# Side-chain substitutions in a minibinder against a DinB family protein

A phenylalanine on the target's N-terminal helix is the landmark of this site, amid hydrophobic side chains bordered by lysine and arginine. The target is a DinB family protein from a Chloroflexota bacterium, and the binder is a helical minibinder of 86 residues. All structures here are computed, so every effect on binding is a prediction rather than a measurement.

Target sequence: MGLKRKITEFVAGLFLERPTQDKSYAELAQQLEEAGQSIEARLSERKYTEFNHRVLTHIIGIECWGQSRLRVFLGDPFVQDEYNGYRPARDVPWDELVGQFASTRSETISLARGLNSASVAPDKTVLHNQLGSLSARAWLRYLQTHASREIMQVR

Starting binder sequence: DFFFYLLDEFARTDPELRRLKRRFRRRLRRYERAEERFEEVAAEDPDEDSEEYQEAERRLEREEEKALRLAEYAAFVLARRAERQQ

Here is the predicted structure of the unmutated complex.
């Protein structure tokens, strides 16, 4: 219960819940698509480095892990796990990894549309290992902003 | 931690957030000392009705509130900076 947890809950509310309260799942899906296109454009201009590879596998790992949490809103059982188990292997070639990001983001967008079709209740939450229980809208914003921030490390 | 990561990143180029980062770290140390004091008092005299116990508890609650409010203010400043950089 300490101070750190209270700060974490406040920050999640301010950065993730409040900015998405008045947005539909369809709007958030559109934002994911636009952010994904920007990320793909940046990736197309960059070459393999060991560092770039590590950044991109981290992004994909987080997003795939986030997809499993989004599926809980749609009826899947919750599994207490973490993103590292979803991270692509170190020997996946760079060109293939770039394609994996595109397909990963496409699946995230499909899940966002599925949340829209299912009319998932705005007060339903699923646990984030670091940020606490998040609404589905907050999860979508988390995945978008995480990838968009991390991709700036790719040089 | 996410909050500290963002605060550190923006503080590199934003003087207001740099000052808030320093203020928050000082406030956090005060909170930590109040927590240690309360734990010492509770271990030595677990009587929740005693003056010493209640005073230590009130001080811890006050320091927690101050630290939380400063973190909240810093988070609001961070949010506004992020919106302007669109």
């Amino acid at each position: 219960m300490g101070l750190k947890r209270k700060i974490t809950e406040f920050v999640a509310g301010l950065f993730l819940e409040r900015p998405t309260q008045d947005k539909s799942y369809a709007e958030l899906a559109q934002q994911l698509e636009e952010a994904g296109q920007s990320i793909e454009a940046r990736l197309s201009e960059r070459k393999y480095t060991e560092f770039n590879h590590r950044v991109l596998t981290h992004i994909i790992g987080i997003e795939c892990w986030g997809q499993s949490r989004l599926r809980v809103f749609l009826g899947d059982p919750f599994v207490q796990d973490e993103y590292n188990g979803y991270r692509p292997a170190r020997d996946v070639p760079w060109d293939e990894l770039v394609g994996q990001f595109a397909s990963t983001r496409s699946e995230t967008i499909s899940l966002a549309r599925g949340l829209n079709s299912a009319s998932v209740a705005p007060d339903k939450t699923v646990l984030h290992n670091q940020l606490g229980s998040l609404s589905a809208r907050a999860w979508l914003r988390y995945l978008q902003t995480h990838a968009s921030r991390e991709i700036m490390q790719v040089r | 931690d996410f909050f500290f990561y963002l605060l550190d990143e923006f503080a590199r180029t934003d003087p207001e957030l740099r000052r808030l980062k320093r203020r928050f770290r000082r406030r956090l140390r005060r909170y930590e000392r109040a927590e240690e004091r309360f734990e010492e008092v509770a271990a030595e005299d677990p009587d929740e009705d005693s003056e010493e116990y209640q005073e230590a508890e009130r001080r811890l609650e006050r320091e927690e509130e101050k630290a939380l409010r400063l973190a909240e203010y810093a988070a609001f400043v961070l949010a506004r900076r992020a919106e302007r950089q669109q």

Each mutant is made from, and compared with, the template, meaning the best design so far. Substitutions are always in the binder, and target residues are labelled as such.

## p.Asp1Glu, p.Phe2Tyr and p.Leu6Ile

The terminal Asp1 rests against target Lys4. In helix 1, Phe2 contacts target Val11, Leu131 and Arg149, and Leu6 meets target Phe15. If this mutant is tested, it should come out behind the template. It has no reliable modelled placement, so these conservative changes may together disturb the fit of helix 1.

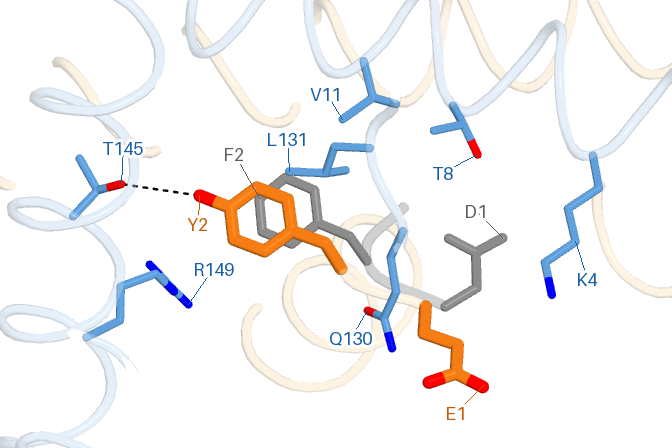
Substitutions p.Phe2Tyr and p.Asp1Glu, with old side chains gray, new ones orange, and target residues including Lys4, Val11, Leu131 and Arg149 blue. Each close-up shows one of several predicted models, with close polar atoms joined by dashes; the text goes by what most predictions agree on, which may be fewer bonds.

## p.Glu72Trp

Glu72, in helix 3, lies against target Phe10. In this binder, p.Glu72Trp is predicted to reduce binding. The complex becomes uncertain, perhaps because a rigid indole fits beside the target ring less easily than a flexible chain.

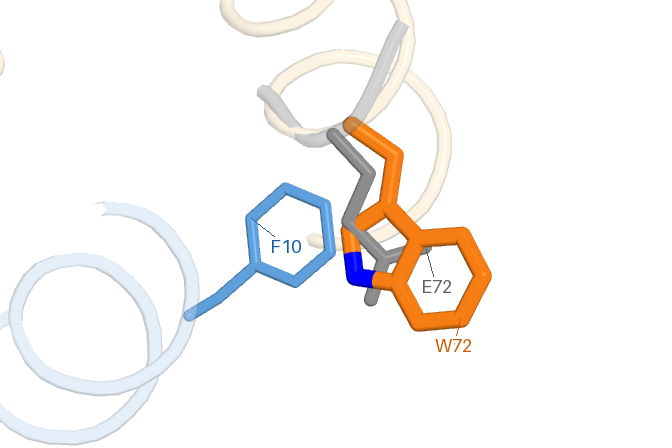
Substitution p.Glu72Trp beside target Phe10.

## p.Phe76Arg and p.Ala82Glu

In helix 3, Phe76 contacts target Phe10 and Leu14, while Ala82 has no persistent partner. This pair, compared with the template, is predicted to enhance affinity, and both substitutions are carried forward.

Arg76 still meets target Phe10, and Glu82 contacts target Phe15 and forms a salt bridge with target Arg149. Asp1 loses its packing against target Lys4. The new charge pair plausibly helps, although neither substitution is tested alone.

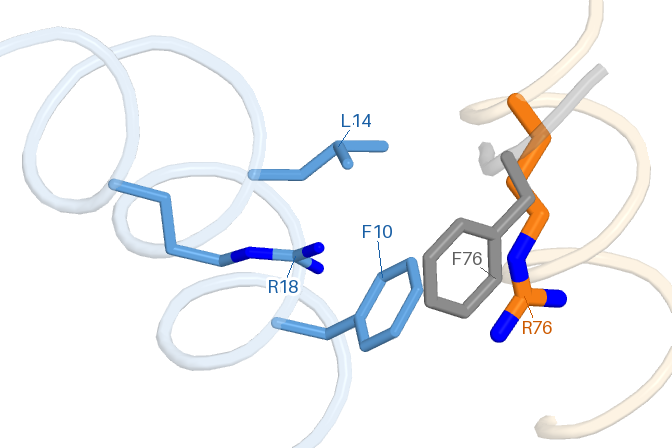
Substitution p.Phe76Arg with target Phe10, Leu14 and Arg18.

## p.Tyr5Asn, p.Tyr31Asp and p.Ala75Leu

Tyr5 in helix 1 grazes target Arg149, Tyr31 in helix 2 covers target Leu3, and Ala75 in helix 3 meets target Phe10. In this variant, predicted recognition of the target is far poorer than in the template. No dependable binding arrangement emerges. Lost aromatic packing or crowding at position 75 could be responsible.

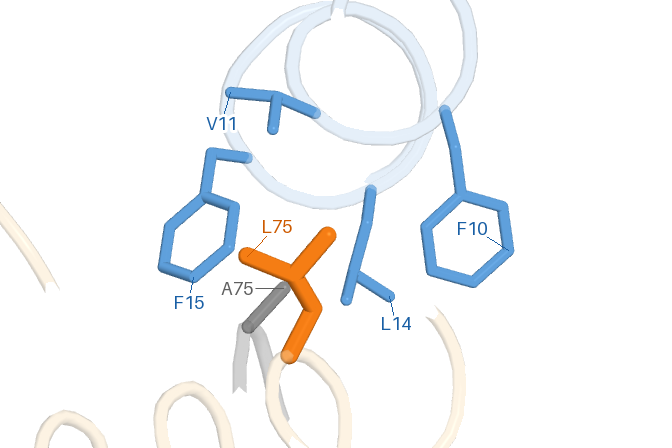
Substitution p.Ala75Leu among target Phe10, Val11, Leu14 and Phe15.

## p.Ala79Leu

Ala79, in helix 3, faces target Leu14 and Phe15. With p.Ala79Leu introduced, predicted affinity holds about steady, and the template is unchanged. Leucine touches the same residues, suggesting that the extra bulk fits but reaches nothing new.

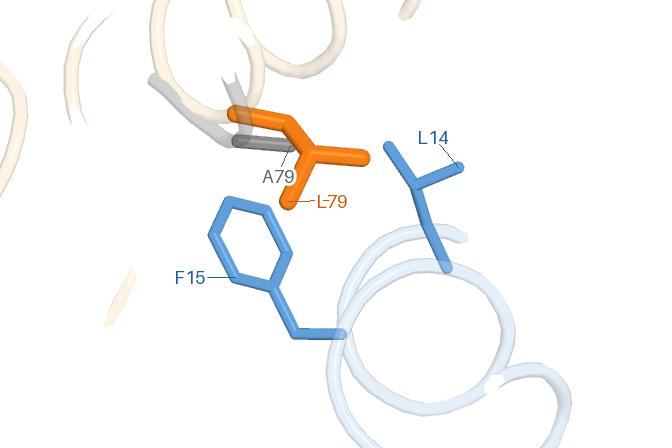
Substitution p.Ala79Leu with target Leu14 and Phe15.

## p.Phe24Leu, p.Leu28Trp and p.Glu72Ile

In helix 2, Phe24 contacts target Ile7 and Leu28 brushes target Leu3, while Glu72 adjoins target Phe10. If tested, this mutant should trail the template. Trp28 spreads over target Leu3, Lys4 and Ile7, and Ile72 retains target Phe10, but Leu24 loses steady contact. The added packing may not repay the loss at position 24, though the effects cannot be separated.

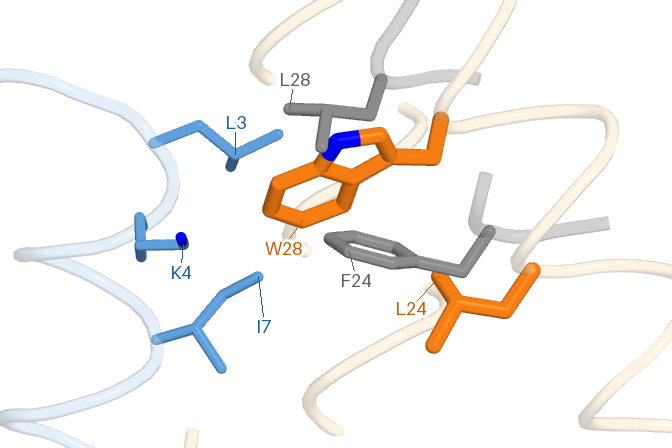
Substitutions p.Leu28Trp and p.Phe24Leu near target Leu3, Lys4 and Ile7.

## p.Phe2Met and p.Ala71Tyr

Phe2 now contacts target Val11, and Ala71 in helix 3 sits against target Ile7. In this binder, the pair is expected to reduce binding sharply. The mutant cannot be placed with confidence. Tyrosine may be too large for the space alanine occupies, and losing the ring at position 2 may contribute.

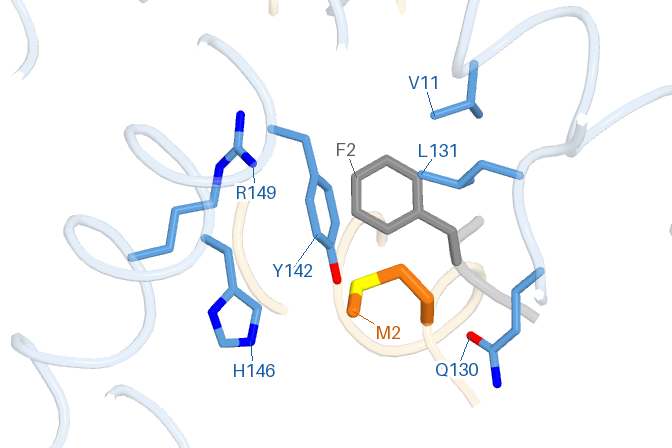
Substitution p.Phe2Met with target residues including Val11, Leu131 and Arg149.

## p.Phe2Leu and p.Leu6His

Phe2 and Leu6 hold helix 1 against target Val11 and Phe15, respectively. This pair, compared with the template, is predicted to reduce affinity. Leu2 contacts target Val11 and Leu131, while His6 leaves target Phe15 to lie against target Arg149 and hydrogen bond with it. That polar contact may be a poor exchange for hydrophobic packing, although position 2 also changes.

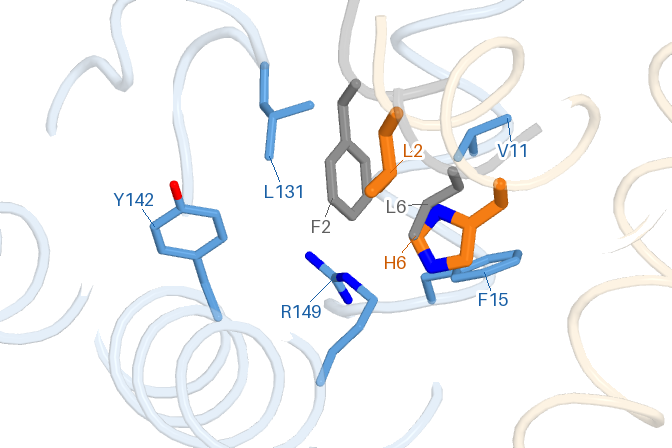
Substitutions p.Phe2Leu and p.Leu6His near target Val11, Phe15, Leu131 and Arg149.

## p.Glu9Asp, p.Leu68His and p.Ala75Lys

Glu9 in helix 1 has no lasting target contact. In helix 3, Leu68 contacts target Lys6 and Ile7, and Ala75 meets target Phe10. In this variant, computed recognition is much poorer than in the template. Its position on the target is unresolved, possibly because histidine and lysine bring polarity and bulk into a close hydrophobic fit.

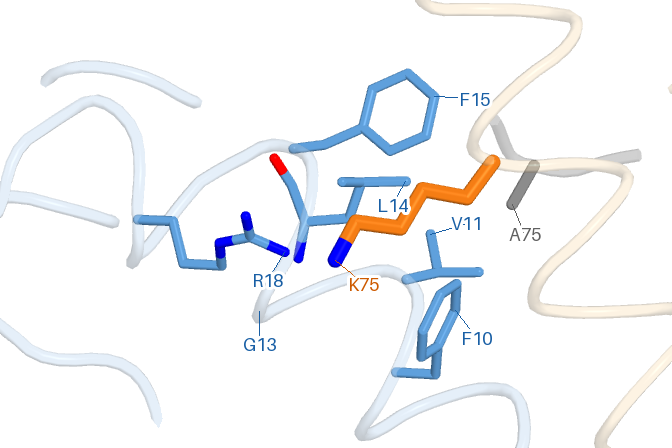
Substitution p.Ala75Lys, overlaid on the earlier design's pose, near target Phe10, Val11, Leu14 and Phe15.

## p.Asp1Tyr, p.Leu68Val and p.Ala71Val

Asp1 only skims target Gln130, Leu68 contacts target Lys6 and Ile7, and Ala71 also meets that isoleucine. With these substitutions introduced, predicted affinity falls steeply. No trustworthy complex is obtained. Valine is less suited to helices than leucine or alanine, and it may be too short at 68 and too wide at 71.

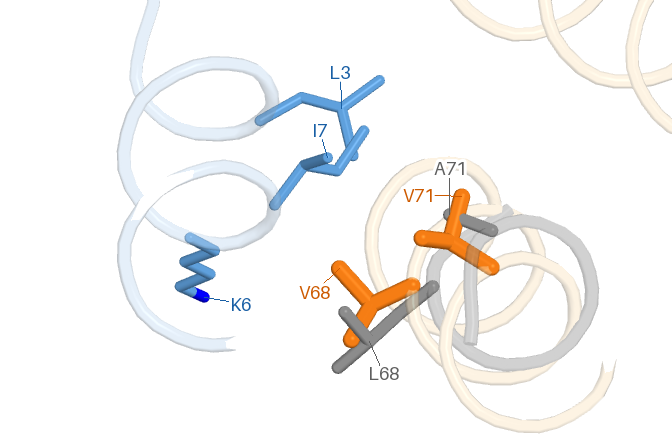
Substitutions p.Leu68Val and p.Ala71Val with target Leu3, Lys6 and Ile7.

## p.Phe3Gln, p.Glu64Pro and p.Arg76Tyr

Phe3 in helix 1 covers target Ile7 and Val11. In helix 3, Glu64 contacts target Leu3 and forms a salt bridge with target Lys6, and Arg76 meets target Phe10. If tested, this mutant should come out far behind the template. Its binding geometry is uncertain. Plausible causes include lost aromatic packing and a proline that removes the charge pair and strains the helix.

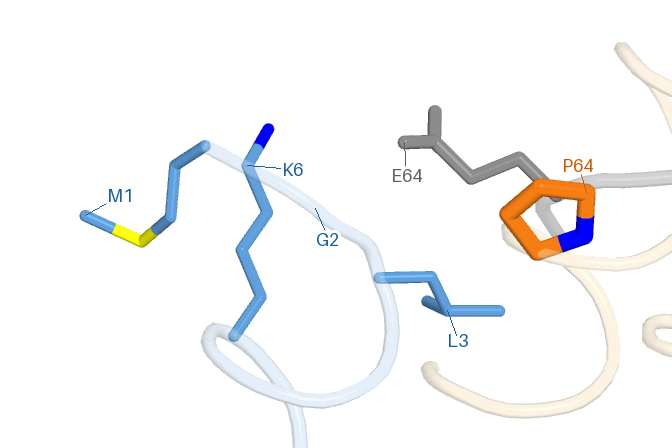
Substitution p.Glu64Pro with target Met1, Gly2, Leu3 and Lys6.

## p.Ala79Phe

Ala79 still lies against target Leu14 and Phe15. In this binder, p.Ala79Phe is predicted to boost binding, and it joins the template. Phe79 keeps both contacts and extends to target Pro19. Leucine gains neither that contact nor a predicted advantage, so the ring's greater reach probably matters.

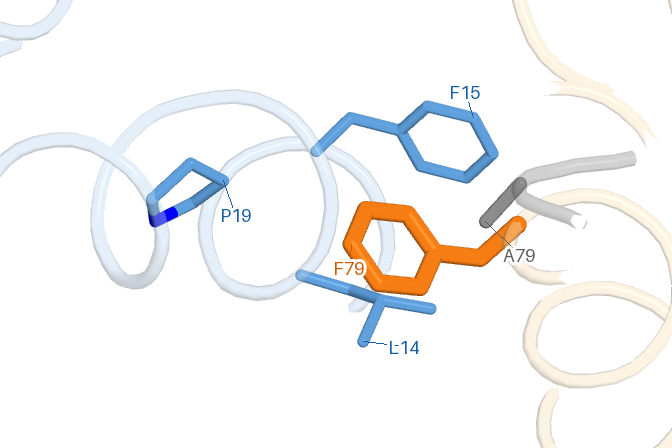
Substitution p.Ala79Phe with target Leu14, Phe15 and Pro19.

## p.Asp1Arg

Asp1 makes only a glancing contact with target Gln130. Compared with the template, p.Asp1Arg is predicted to reduce affinity greatly. Arg1 settles against target Gln130, which does not explain the loss. One possibility is that a positive charge is unfavorable near target Lys4.

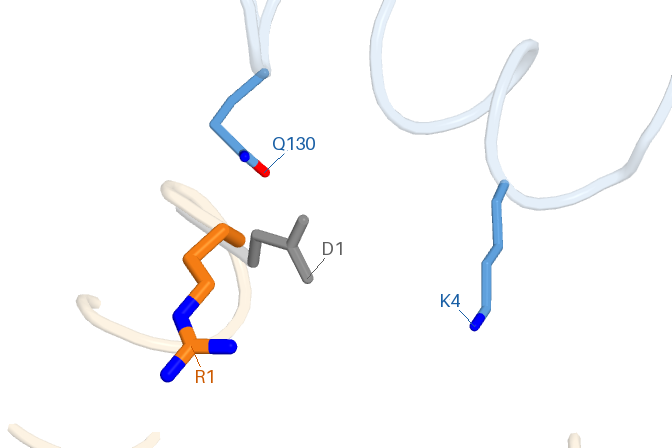
Substitution p.Asp1Arg with target Lys4 and Gln130.

## p.Glu57Leu, p.Leu60Ala and p.Glu72Lys

In helix 3, Glu57 and Leu60 have no consistent target partners, while Glu72 adjoins target Phe10. In this variant, predicted recognition is improved over the template, and all three substitutions are retained.

Lys72 keeps the contact with target Phe10, Leu57 and Ala60 remain unengaged, and Leu68 gains target Leu3. Lysine's flexible hydrocarbon stem may suit the ring, but the other changes could act indirectly by adjusting helix 3.

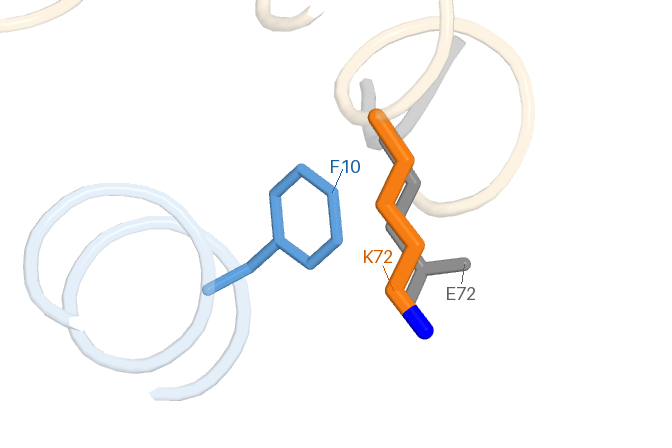
Substitution p.Glu72Lys beside target Phe10.

## p.Asp1Asn, p.Ala75Lys and p.Glu82Asn

Asp1 lightly touches target Lys4 and Gln130, Ala75 meets target Phe10, and Glu82 pairs with target Arg149. With these substitutions introduced, computed affinity drops sharply. No reliable placement is found. The loss of the salt bridge may contribute, as may crowding at position 75.

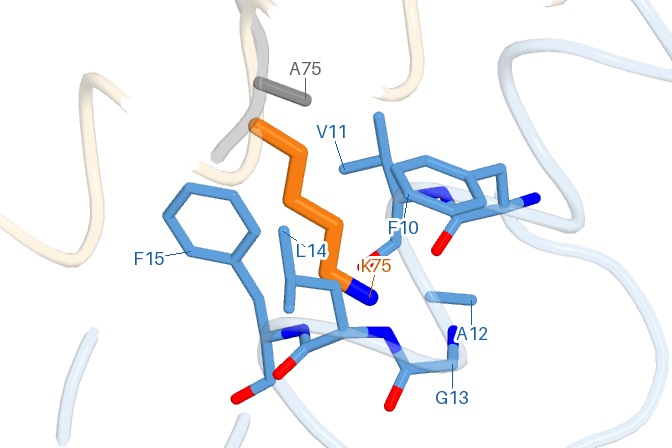
Substitution p.Ala75Lys, superimposed on the earlier design's pose, near target Phe10, Val11, Leu14 and Phe15.

## p.Leu6Trp and p.Glu64Gln

Leu6 contacts target Phe15 and Arg149. Glu64 lies against target Leu3 and Lys6, hydrogen bonding to the leucine's backbone and forming a salt bridge with the lysine. If tested, this mutant should fall behind the template.

Trp6 keeps the same partners. Gln64 still touches target Leu3 but loses the backbone bond, and a hydrogen bond to target Lys6 replaces the salt bridge. Weaker electrostatic attraction is a likely cause, though tryptophan's bulk cannot be excluded.

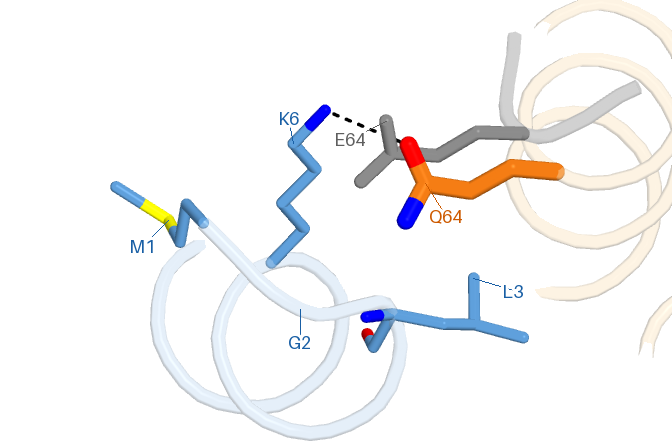
Substitution p.Glu64Gln with target Met1, Gly2, Leu3 and Lys6.

## Final design and target preferences

The best design carries p.Glu57Leu, p.Leu60Ala, p.Glu72Lys, p.Phe76Arg, p.Ala79Phe and p.Ala82Glu. It is predicted to bind far better than the starting design, and its interface is modelled with confidence.

Final binder sequence: DFFFYLLDEFARTDPELRRLKRRFRRRLRRYERAEERFEEVAAEDPDEDSEEYQEALRRAEREEEKALRLAKYAARVLFRREERQQ

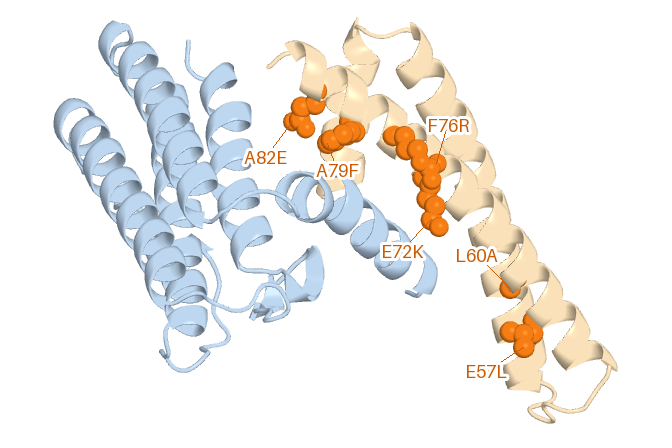
The final complex, with the target pale blue, the binder pale orange, and side chains that differ from the start as orange spheres.

The predictions favor hydrophobic coverage of the target's N-terminal helix. Binder Phe2, Phe3 and Leu6 together cover target Ile7, Val11 and Phe15, while binder Phe24, Tyr31, Ala67 and Leu68 surround target Leu3 and Ile7. Long, flexible side chains at 72 and 76 suit target Phe10. Phenylalanine at 79, reaching target Pro19, is the only predicted gain traced to a single substitution.

At the edges, the predictions favor acidic residues: Glu64 for target Lys6, Glu82 for target Arg149, and Asp1 at the terminus. They argue directly against arginine at 1 and tryptophan at 72. On evidence from combined substitutions only, they also discourage enlarging Ala71 or Ala75, making the hydrophobic contacts polar, and removing either salt bridge.